Interviewer: A glycine, the one residue with no side chain, sits within a helix at this site on a bacterial antibiotic biosynthesis monooxygenase. The binder is an antibody Fv.

The target sequence is: MTIDRGILALLEAKPGKGEELAAFLEQGRALAAAEEGTVTWYAFKVSDTTYGIFDTFANEDGRQAHLTGAIPTALGNVAPDLLATDPDIRPVDVIAVK

The starting design is: VH: QVQLQQSDAELVKPGASVKISCKASGYNFTKNVYHWVKQKPEQGLEWIGYILPYFDIIKYNEKFKGKATLTADKSSSTAYMQLNSLTSEDSAVYFCKMQDRGYWGQGTTLTVSS VL: DIVMTQSQKFMSTSLGNRVSVTCKASQNVFFLLAWFQQKPGQSPKTLIYSATKRKSGVPDRFTGSGSGTDFTLTINNVQSEDLAEYFCQQFYKTPHTFGGGTKLEIK

Predicted starting complex, target first:
């Protein structure tokens, strides 16, 4: 299985909403575990207000299923309360995996 | 201020096709997901499908494959649903819905009558 | 398909009372459930998303609770403007199915 593509999502929390965003991202783990086409999924914290998700796929079908799956749907529902700006979603090519 | 403005009510004959529009304003059109929902009196709400214009992703409820075709025009910030081969069973109110923030269009009434 | 069941099609109450509308999913939908209010001749309005999160502008007398398969919309201090039909919808898996609806009436 070749892991050659992913999504990098950067999330900027409203002031004072970082911990609530982190708790939301923790809930995302169970949803990601149910996604057959999602090979790896990481939610991470950069700073008190900057968070992100990095995930990877073996094919475009898996990436497209993720982009319209349960996690982006749930994120869209909480975004007005938690995010200062729209999510910064970047499709990526994976250059190397160890 | 986010708004979803749908096209006007339609009165059509069996066998025709209709294209219902849903124009978004006050929000970034291409990065949102637009859902379509059918409501008949006494039968409740049925989910038809969605379109994500940014990635050209479309999903249909299997029940509506072949009946409904979802498209979007990024330049006019408008989502469309075409309904084909209309019968009286297609008479309903059709709503578009924005996934983010949960906004609904005002609905488009379709009456299929011979 | 995930079946969403609202077992009570009609509920009657008096102004000022507390009512609870229930919704049961045929399988785990986690917290991915929304509640809508629809008055005659109007489009639905989103009340609750993600099972418990009140949409901005919705009165705090509306609360959502539950997770997994069992969900409840509670309306405290019912007002005349709350007389409507209430629907749940899961958005965990496509098709994003709705419950059959519960009409709230005054007795």
């Amino acid at each position: 299985m070749t892991i050659d593509r992913g999504i990098l999502a950067l999330l900027e929390a409203k002031p004072g909403k970082g911990e609530e965003l982190a708790a939301f991202l923790e809930q995302g783990r169970a949803l990601a575990a149910a996604e057959e086409g999602t090979v790896t999924w990481y939610a991470f914290k950069v700073s008190d207000t900057t968070y992100g998700i990095f995930d990877t796929f073996a094919n475009e079908d898996g990436r497209q299923a993720h982009l319209t799956g349960a996690i982006p749907t749930a994120l869209g529902n909480v975004a007005p309360d938690l995010l200062a700006t729209d999510p910064d979603i970047r499709p990526v090519d994976v250059i190397a995996v160890k | 201020q986010v708004q979803l403005q749908q096209s006007d009510a339609e009165l059509v004959k069996p066998g025709a096709s209709v294209k219902i529009s849903c124009k978004a304003s006050g929000y970034n059109f291409t990065k949102n997901v637009y859902h379509w929902v059918k409501q008949k009196p006494e039968q409740g709400l049925e989910w038809i499908g969605y379109i994500l214009p940014y990635f050209d992703i479309i999903k249909y409820n299997e029940k509506f494959k072949g009946k409904a075709t979802l498209t979007a025009d990024k330049s006019s910030s408008t989502a469309y649903m075409q309904l084909n081969s209309l019968t009286s069973e297609d008479s309903a109110v059709y709503f578009c819905k924005m996934q983010d923030r949960g906004y609904w269009g005002q609905g488009t009434t379709l009456t299929v009558s011979s | 398909d995930i079946v969403m069941t609202q077992s009570q099609k009609f509920m009657s109450t008096s102004l000022g009372n507390r009512v609870s509308v229930t919704c049961k999913a045929s399988q785990n939908v986690f917290f991915l459930l929304a509640w809508f209010q629809q008055k005659p001749g109007q489009s639905p309005k989103t009340l609750i998303y993600s099972a418990t999160k009140r949409k901005s502008g919705v009165p705090d007398r509306f609360t959502g609770s539950g997770s997994g398969t069992d969900f409840t919309l509670t309306i405290n201090n019912v007002q005349s403007e709350d007389l409507a039909e209430y629907f749940c919808q899961q958005f965990y898996k496509t098709p994003h199915t709705f419950g059959g609806g519960t009409k709230l009436e005054i007795k």

How should I read what follows?

Designer: Every structure and outcome here is computed, and none is measured. Binder residues carry VH or VL and are numbered sequentially along each chain. Residues without a chain label belong to the target. Each variant is made from, and compared with, the best design so far, the working design.

Interviewer: Does the antibody bind better with VL F91H?

Designer: No, it is predicted to bind worse. VL Phe91, in CDR-L3, rests against the target's Thr73, whereas the histidine variant has no reliable placement. A smaller, more polar ring may cover the threonine's methyl group less well.

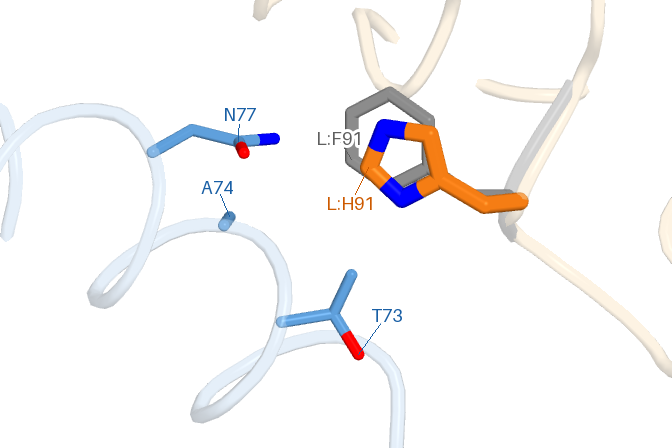
VL F91H is overlaid on the earlier pose, with the old side chain gray, the new one orange, and target Thr73, Ala74 and Asn77 blue. These views use one predicted model apiece and draw its polar contacts as dashes; the text goes by what most predictions agree on, which may be fewer bonds.

Interviewer: Is VH I57K together with VL F91L a downgrade?

Designer: Yes, a predicted downgrade. VH Ile57, in CDR-H2, lies against Gln64, Leu67 and Thr68. Lysine brings a charge to that partly greasy patch, while leucine removes the ring beside Thr73. The variant's pose is uncertain, and either change could be responsible.

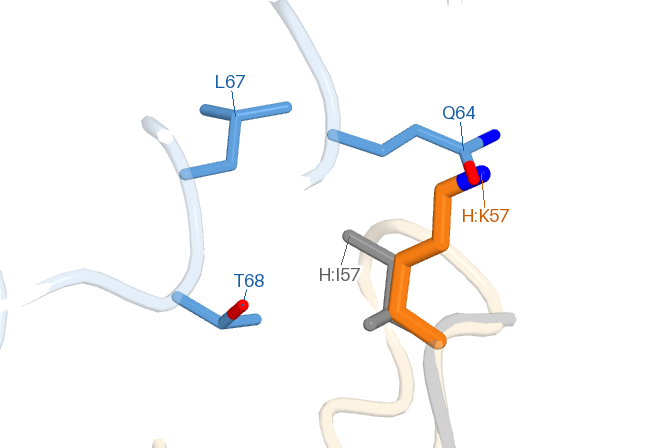
VH I57K is overlaid on the earlier pose beside target Gln64, Leu67 and Thr68.

Interviewer: How does VH F55E compare with the working design?

Designer: Its predicted affinity falls short. VH Phe55, also in CDR-H2, covers Leu67 and Pro91. No convincing complex emerges with glutamate, plausibly because those nonpolar side chains cannot repay the cost of stripping water from a carboxylate.

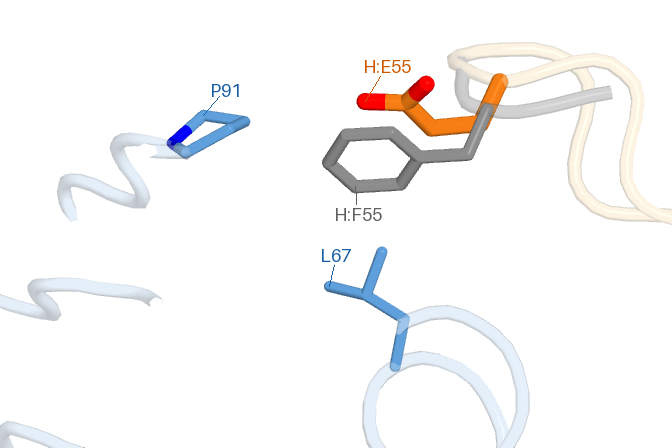
VH F55E is shown with target Leu67 and Pro91.

Interviewer: Would binding suffer with VL Y92H?

Designer: Yes, it is expected to suffer. VL Tyr92, in CDR-L3, leans on Ala70. Histidine may be too polar a partner for that methyl group, though the variant cannot be placed well enough to tell.

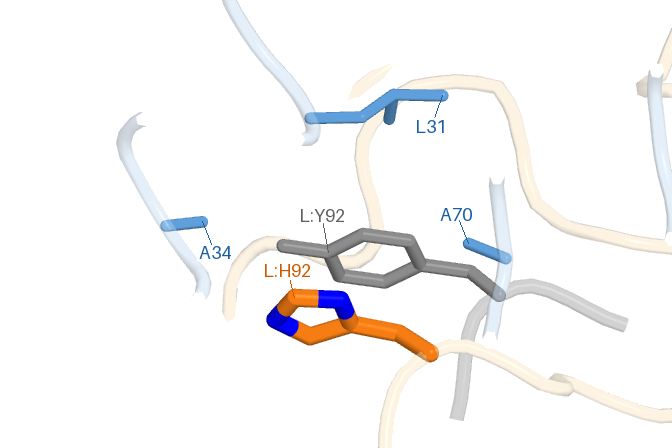
VL Y92H is shown with target Leu31, Ala34 and Ala70.

Interviewer: What's the verdict on VL S50R?

Designer: Unfavorable, with weaker predicted binding. VL Ser50, in CDR-L2, only grazes Asn77, and arginine leaves the binding arrangement unresolved. My inference is that a long, charged side chain is hard to accommodate so near the helix.

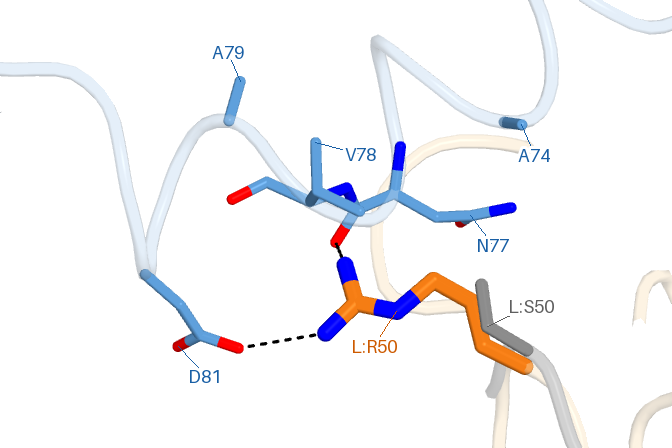
VL S50R is shown with target Ala74, Asn77, Val78 and Asp81.

Interviewer: Do VH R101Y and VL L32A together make the antibody stick better?

Designer: No, modelled binding gets worse. VH Arg101, in CDR-H3, meets Pro80, while VL Leu32, in CDR-L1, nestles against the target's Leu31, Ala70 and Ala74. Alanine would probably leave that hydrophobic patch underfilled, but there is no dependable pose and neither change appears alone.

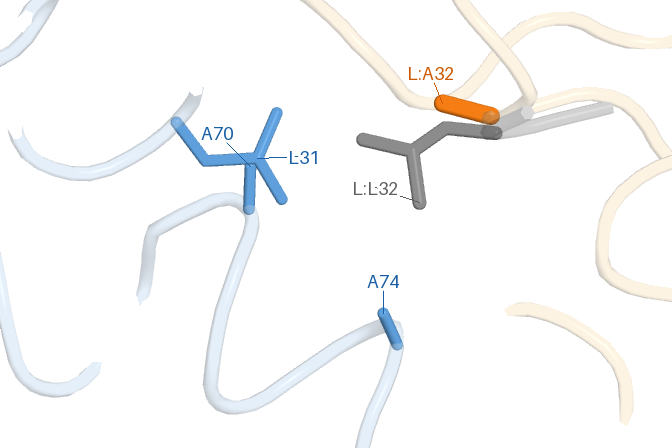
VL L32A is overlaid on the earlier pose beside target Leu31, Ala70 and Ala74.

Interviewer: Is binding better with VL F31I?

Designer: No, the prediction is worse. VL Phe31, in CDR-L1, spans the target's Gln27, Leu31 and Ala74. Isoleucine is also hydrophobic, yet gives no trustworthy placement, which suggests that shape or reach matters here. The starting sequence remains the working design.

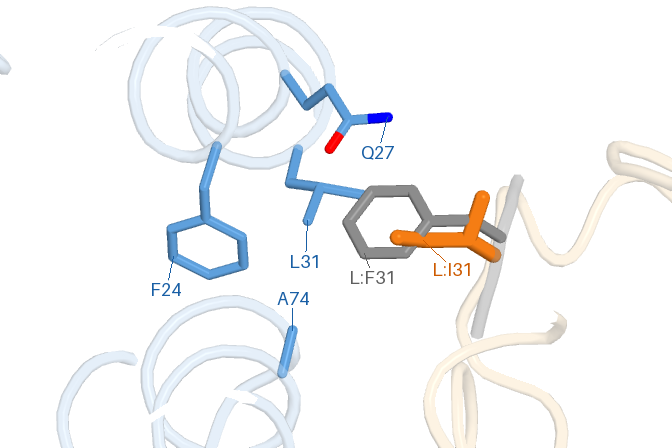
VL F31I is overlaid on the earlier pose beside target Phe24, Gln27, Leu31 and Ala74.

Interviewer: Should VL K55R be considered a downgrade?

Designer: No, it is a predicted upgrade. VL Lys55, in CDR-L2, has no lasting contact with the target, while arginine just reaches Pro80. The charge is unchanged, so the extra reach and flat guanidinium group may be what helps, although so light a touch explains little. This change enters the working design.

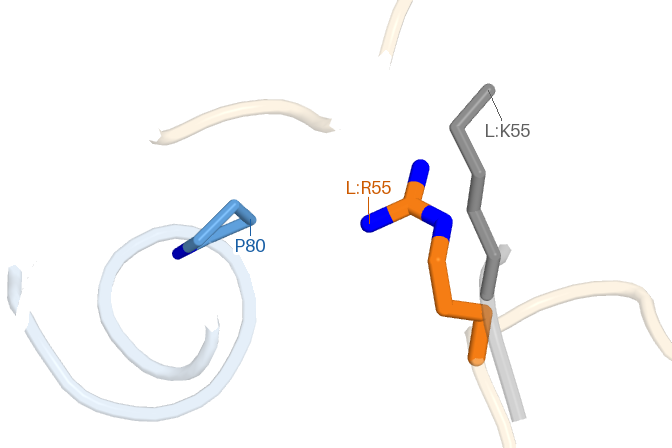
VL K55R is shown with target Pro80.

Interviewer: How does VH D100Y compare in affinity?

Designer: It is predicted to outperform the working design by a wide margin. VH Asp100, in CDR-H3, contacts only Gly76. Tyrosine keeps that contact and adds Leu75, Pro87 and Ile89. Glycine leaves the helix backbone exposed, so a ring can probably lie close against it while reaching the surrounding nonpolar side chains, a setting that suits aspartate poorly.

Elsewhere, VL His96 gains contact with Thr73 as VH Gln99 loses it, VH Arg101 leaves Pro80, and VH Tyr50 loses a hydrogen bond to Thr68. The gains apparently outweigh those losses, and the change is carried forward.

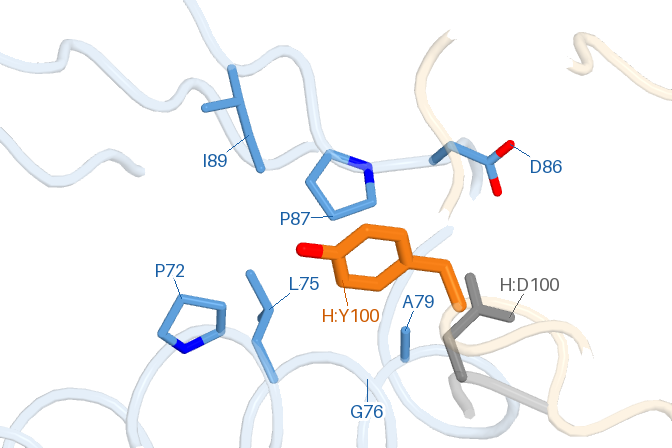
VH D100Y is shown with target Leu75, Gly76, Pro87 and Ile89.

Interviewer: If VL R55I were made, would binding suffer?

Designer: Yes, predicted binding suffers badly. In the working design, VL Arg55 now sits against Pro80. Isoleucine gives that up and merely brushes Asn77. Contacts gained elsewhere with Thr68, Thr73 and Ala30 do not compensate. With lysine also inferior, the position seems to favor arginine's long reach and broad tip.

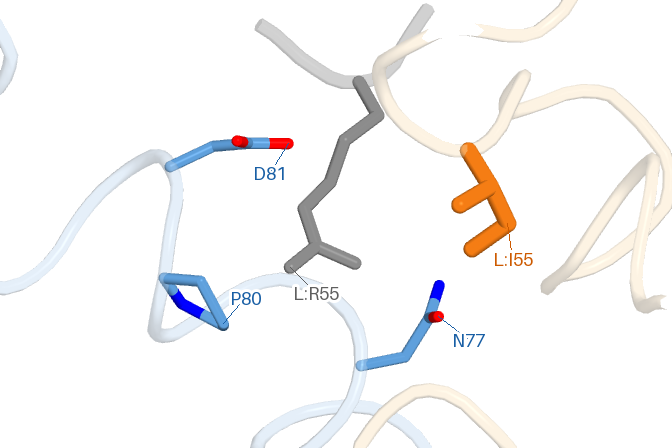
VL R55I is shown with target Asn77, Pro80 and Asp81.

Interviewer: What's the binding verdict on VL Y49K?

Designer: Unfavorable, with much weaker computed binding. VL Tyr49 is a framework residue, yet it lies across Asn77, Val78 and Asp81. Lysine retains only Asn77, and the antibody also loses contacts with Phe24, Thr73 and Pro80. A positive charge might look attractive near Asp81, but it apparently cannot replace the ring's broad surface.

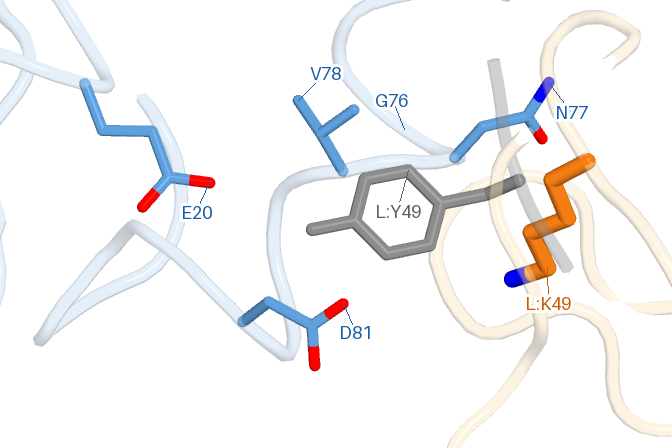
VL Y49K is shown with target Glu20, Asn77, Val78 and Asp81.

Interviewer: Does VL Y92L make the antibody stick better?

Designer: No, predicted binding stays roughly where it was. VL Tyr92 now rests on the target's Leu31 and Ala70, and leucine only skims them. VL Phe30 also loses Leu31, and VL Phe31 loses Phe24. These contacts seem to contribute modestly, so histidine's earlier cost may reflect polarity more than size. The working design keeps tyrosine.

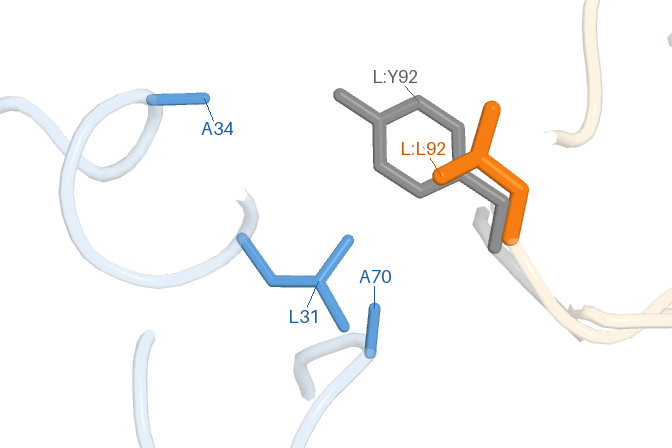
VL Y92L is shown with target Leu31, Ala34 and Ala70.

Interviewer: Is binding better with VH Y50R plus VL F31D?

Designer: No, it is predicted to be about the same. Like VH Tyr50 in CDR-H2, arginine contacts Thr68 and hydrogen bonds to its backbone, and it adds a hydrogen bond to Thr73. Aspartate trades VL Phe31's contacts with Phe24, Gln27 and Leu31 for a faint touch on Gln27. VH Leu52 gains Leu67 and Thr68, while VL Phe30 loses Leu31 and VL Tyr92 loses Ala70. Gains on VH may offset losses on VL. Neither change is kept.

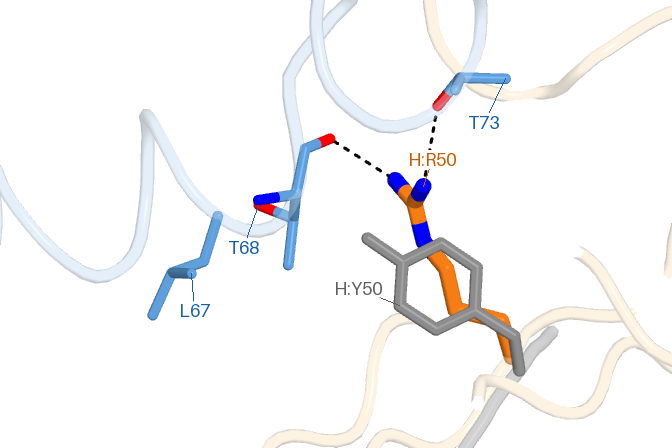
VH Y50R is shown with target Leu67, Thr68 and Thr73.

Interviewer: Is VH Y50V with VL F31W a downgrade?

Designer: No, the pair is a predicted upgrade. Valine gives up VH Tyr50's hold on Thr68 and makes no persistent contact, while nearby VH Leu52 gains Leu67. VL Trp31 keeps Gln27 and Leu31 but not Phe24, and VL Tyr92 loses Ala70. The larger ring may cover its patch better, or valine may let CDR-H2 settle closer. The contacts do not clearly explain the gain, and neither change can take the credit alone. Both join the working design.

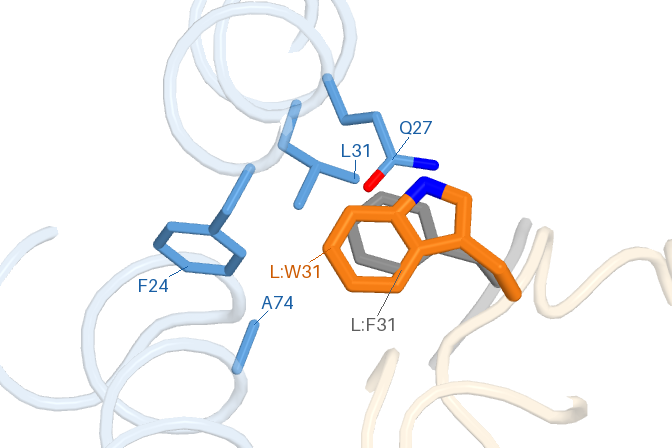
VL F31W is shown with target Phe24, Gln27, Leu31 and Ala74.

Interviewer: How does the variant with VH Y100T and VL Y49F compare?

Designer: It falls far short in predicted affinity. VH Thr100 touches Asp86 and abandons Leu75, Gly76, Pro87 and Ile89. VL Phe49, lacking tyrosine's hydroxyl, keeps Val78 and Asp81 but loses Asn77. Uncovering the glycine patch is a likely cause, given how much tyrosine helps there, but the VL change may contribute too.

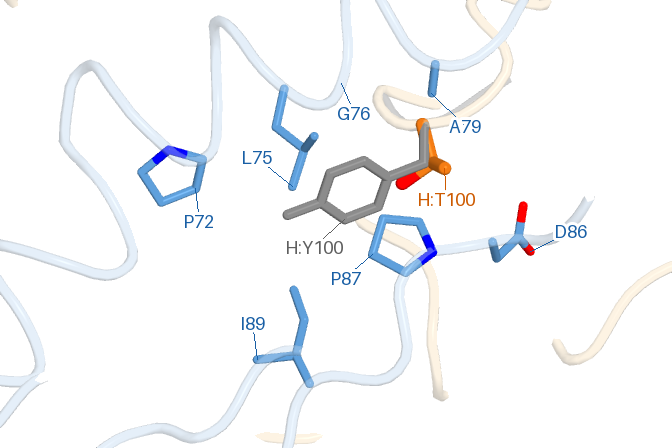
VH Y100T is shown with target Leu75, Gly76, Asp86, Pro87 and Ile89.

Interviewer: Would binding suffer with VH F55Y and VL F91Y?

Designer: No, it is expected to hold steady. VH Phe55 by now contacts Ile7, Leu67, Ile89 and Pro91. Tyrosine stays against Leu67 and Pro91, drops Ile7, and hydrogen bonds to the Ile89 backbone. VL Tyr91 keeps Thr73 and Asn77 and adds Ala74, which VL Leu32 loses. VH Leu52 gains Thr68 and VL Tyr49 hydrogen bonds to Asp81, but VH Lys31 loses its salt bridge with Asp88. With both rings preserved, the exchanges seem to balance, and the working design is unchanged.

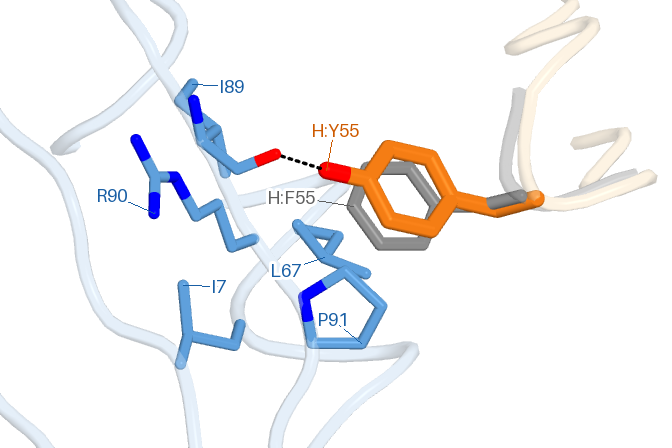
VH F55Y is shown with target Ile7, Leu67, Ile89 and Pro91.

Interviewer: What's the verdict on VL Y49L with VL Y92M?

Designer: Unfavorable, with far weaker predicted binding. VL Leu49 holds Asn77 but loses Val78 and Asp81, while VL Met92 preserves tyrosine's contact with the target's Leu31. Suspicion falls on VL Y49L, since lysine there sheds the same contacts, though this pair does not isolate it. Neither change is kept.

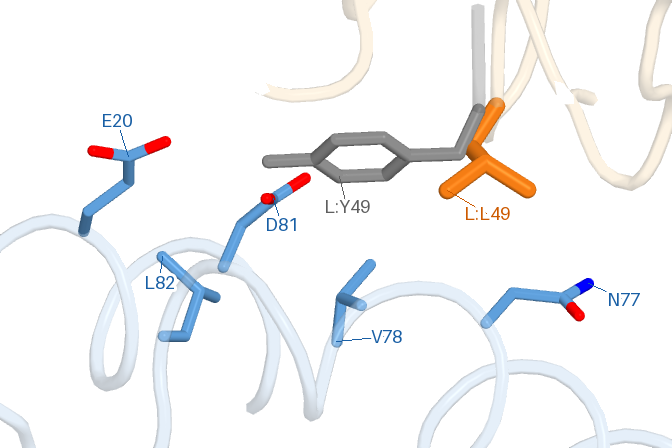
VL Y49L is shown with target Asn77, Val78, Asp81 and Leu82.

Interviewer: Which design comes out best overall?

Designer: The one carrying VH Y50V, VH D100Y, VL F31W and VL K55R. It is predicted to bind far better than the start, with a confidently modelled interface.

Its sequence is: VH: QVQLQQSDAELVKPGASVKISCKASGYNFTKNVYHWVKQKPEQGLEWIGVILPYFDIIKYNEKFKGKATLTADKSSSTAYMQLNSLTSEDSAVYFCKMQYRGYWGQGTTLTVSS VL: DIVMTQSQKFMSTSLGNRVSVTCKASQNVFWLLAWFQQKPGQSPKTLIYSATKRRSGVPDRFTGSGSGTDFTLTINNVQSEDLAEYFCQQFYKTPHTFGGGTKLEIK

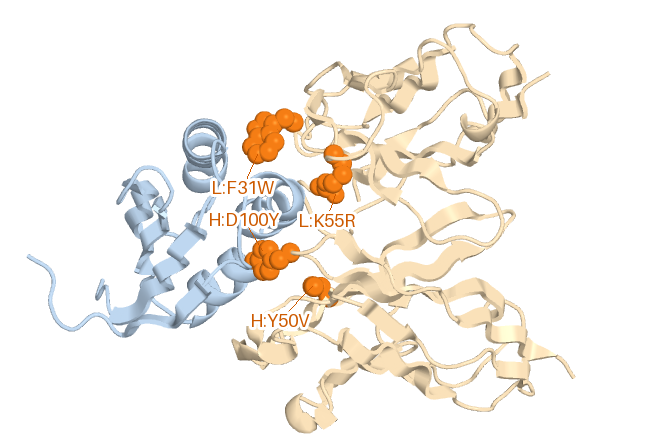
The final complex shows the target in pale blue and the binder in pale orange, with side chains that differ from the start as orange spheres.

Interviewer: What does this target want from a binder?

Designer: The predictions most clearly favor a large aromatic side chain over Gly76 and its hydrophobic neighbors, supplied by VH Tyr100. Further along the helix, they favor VL Tyr49 across Asn77, Val78 and Asp81, together with VL Arg55. In the final model, that arginine rests on Pro80, hydrogen bonds to the Asn77 backbone and forms a salt bridge with Asp81.

They also favor rings at VH 55, over Leu67 and Pro91, and at VL 91, against Thr73, where a pair of tyrosines does about as well as the phenylalanines. VL Trp31 and VL Leu32 cover the target's Leu31, though the tryptophan's benefit is seen only alongside VH Val50. VH Lys31 and VH Arg101 pair with Asp88 and Asp86 respectively, but their individual worth is untested. VL 92 accepts leucine as well as tyrosine.

The predictions discourage acidic residues at VH 55 or VH 100, histidine at VL 91 or VL 92, arginine at VL 50, isoleucine at VL 31 or VL 55, and giving up the ring at VL 49 or VH 100.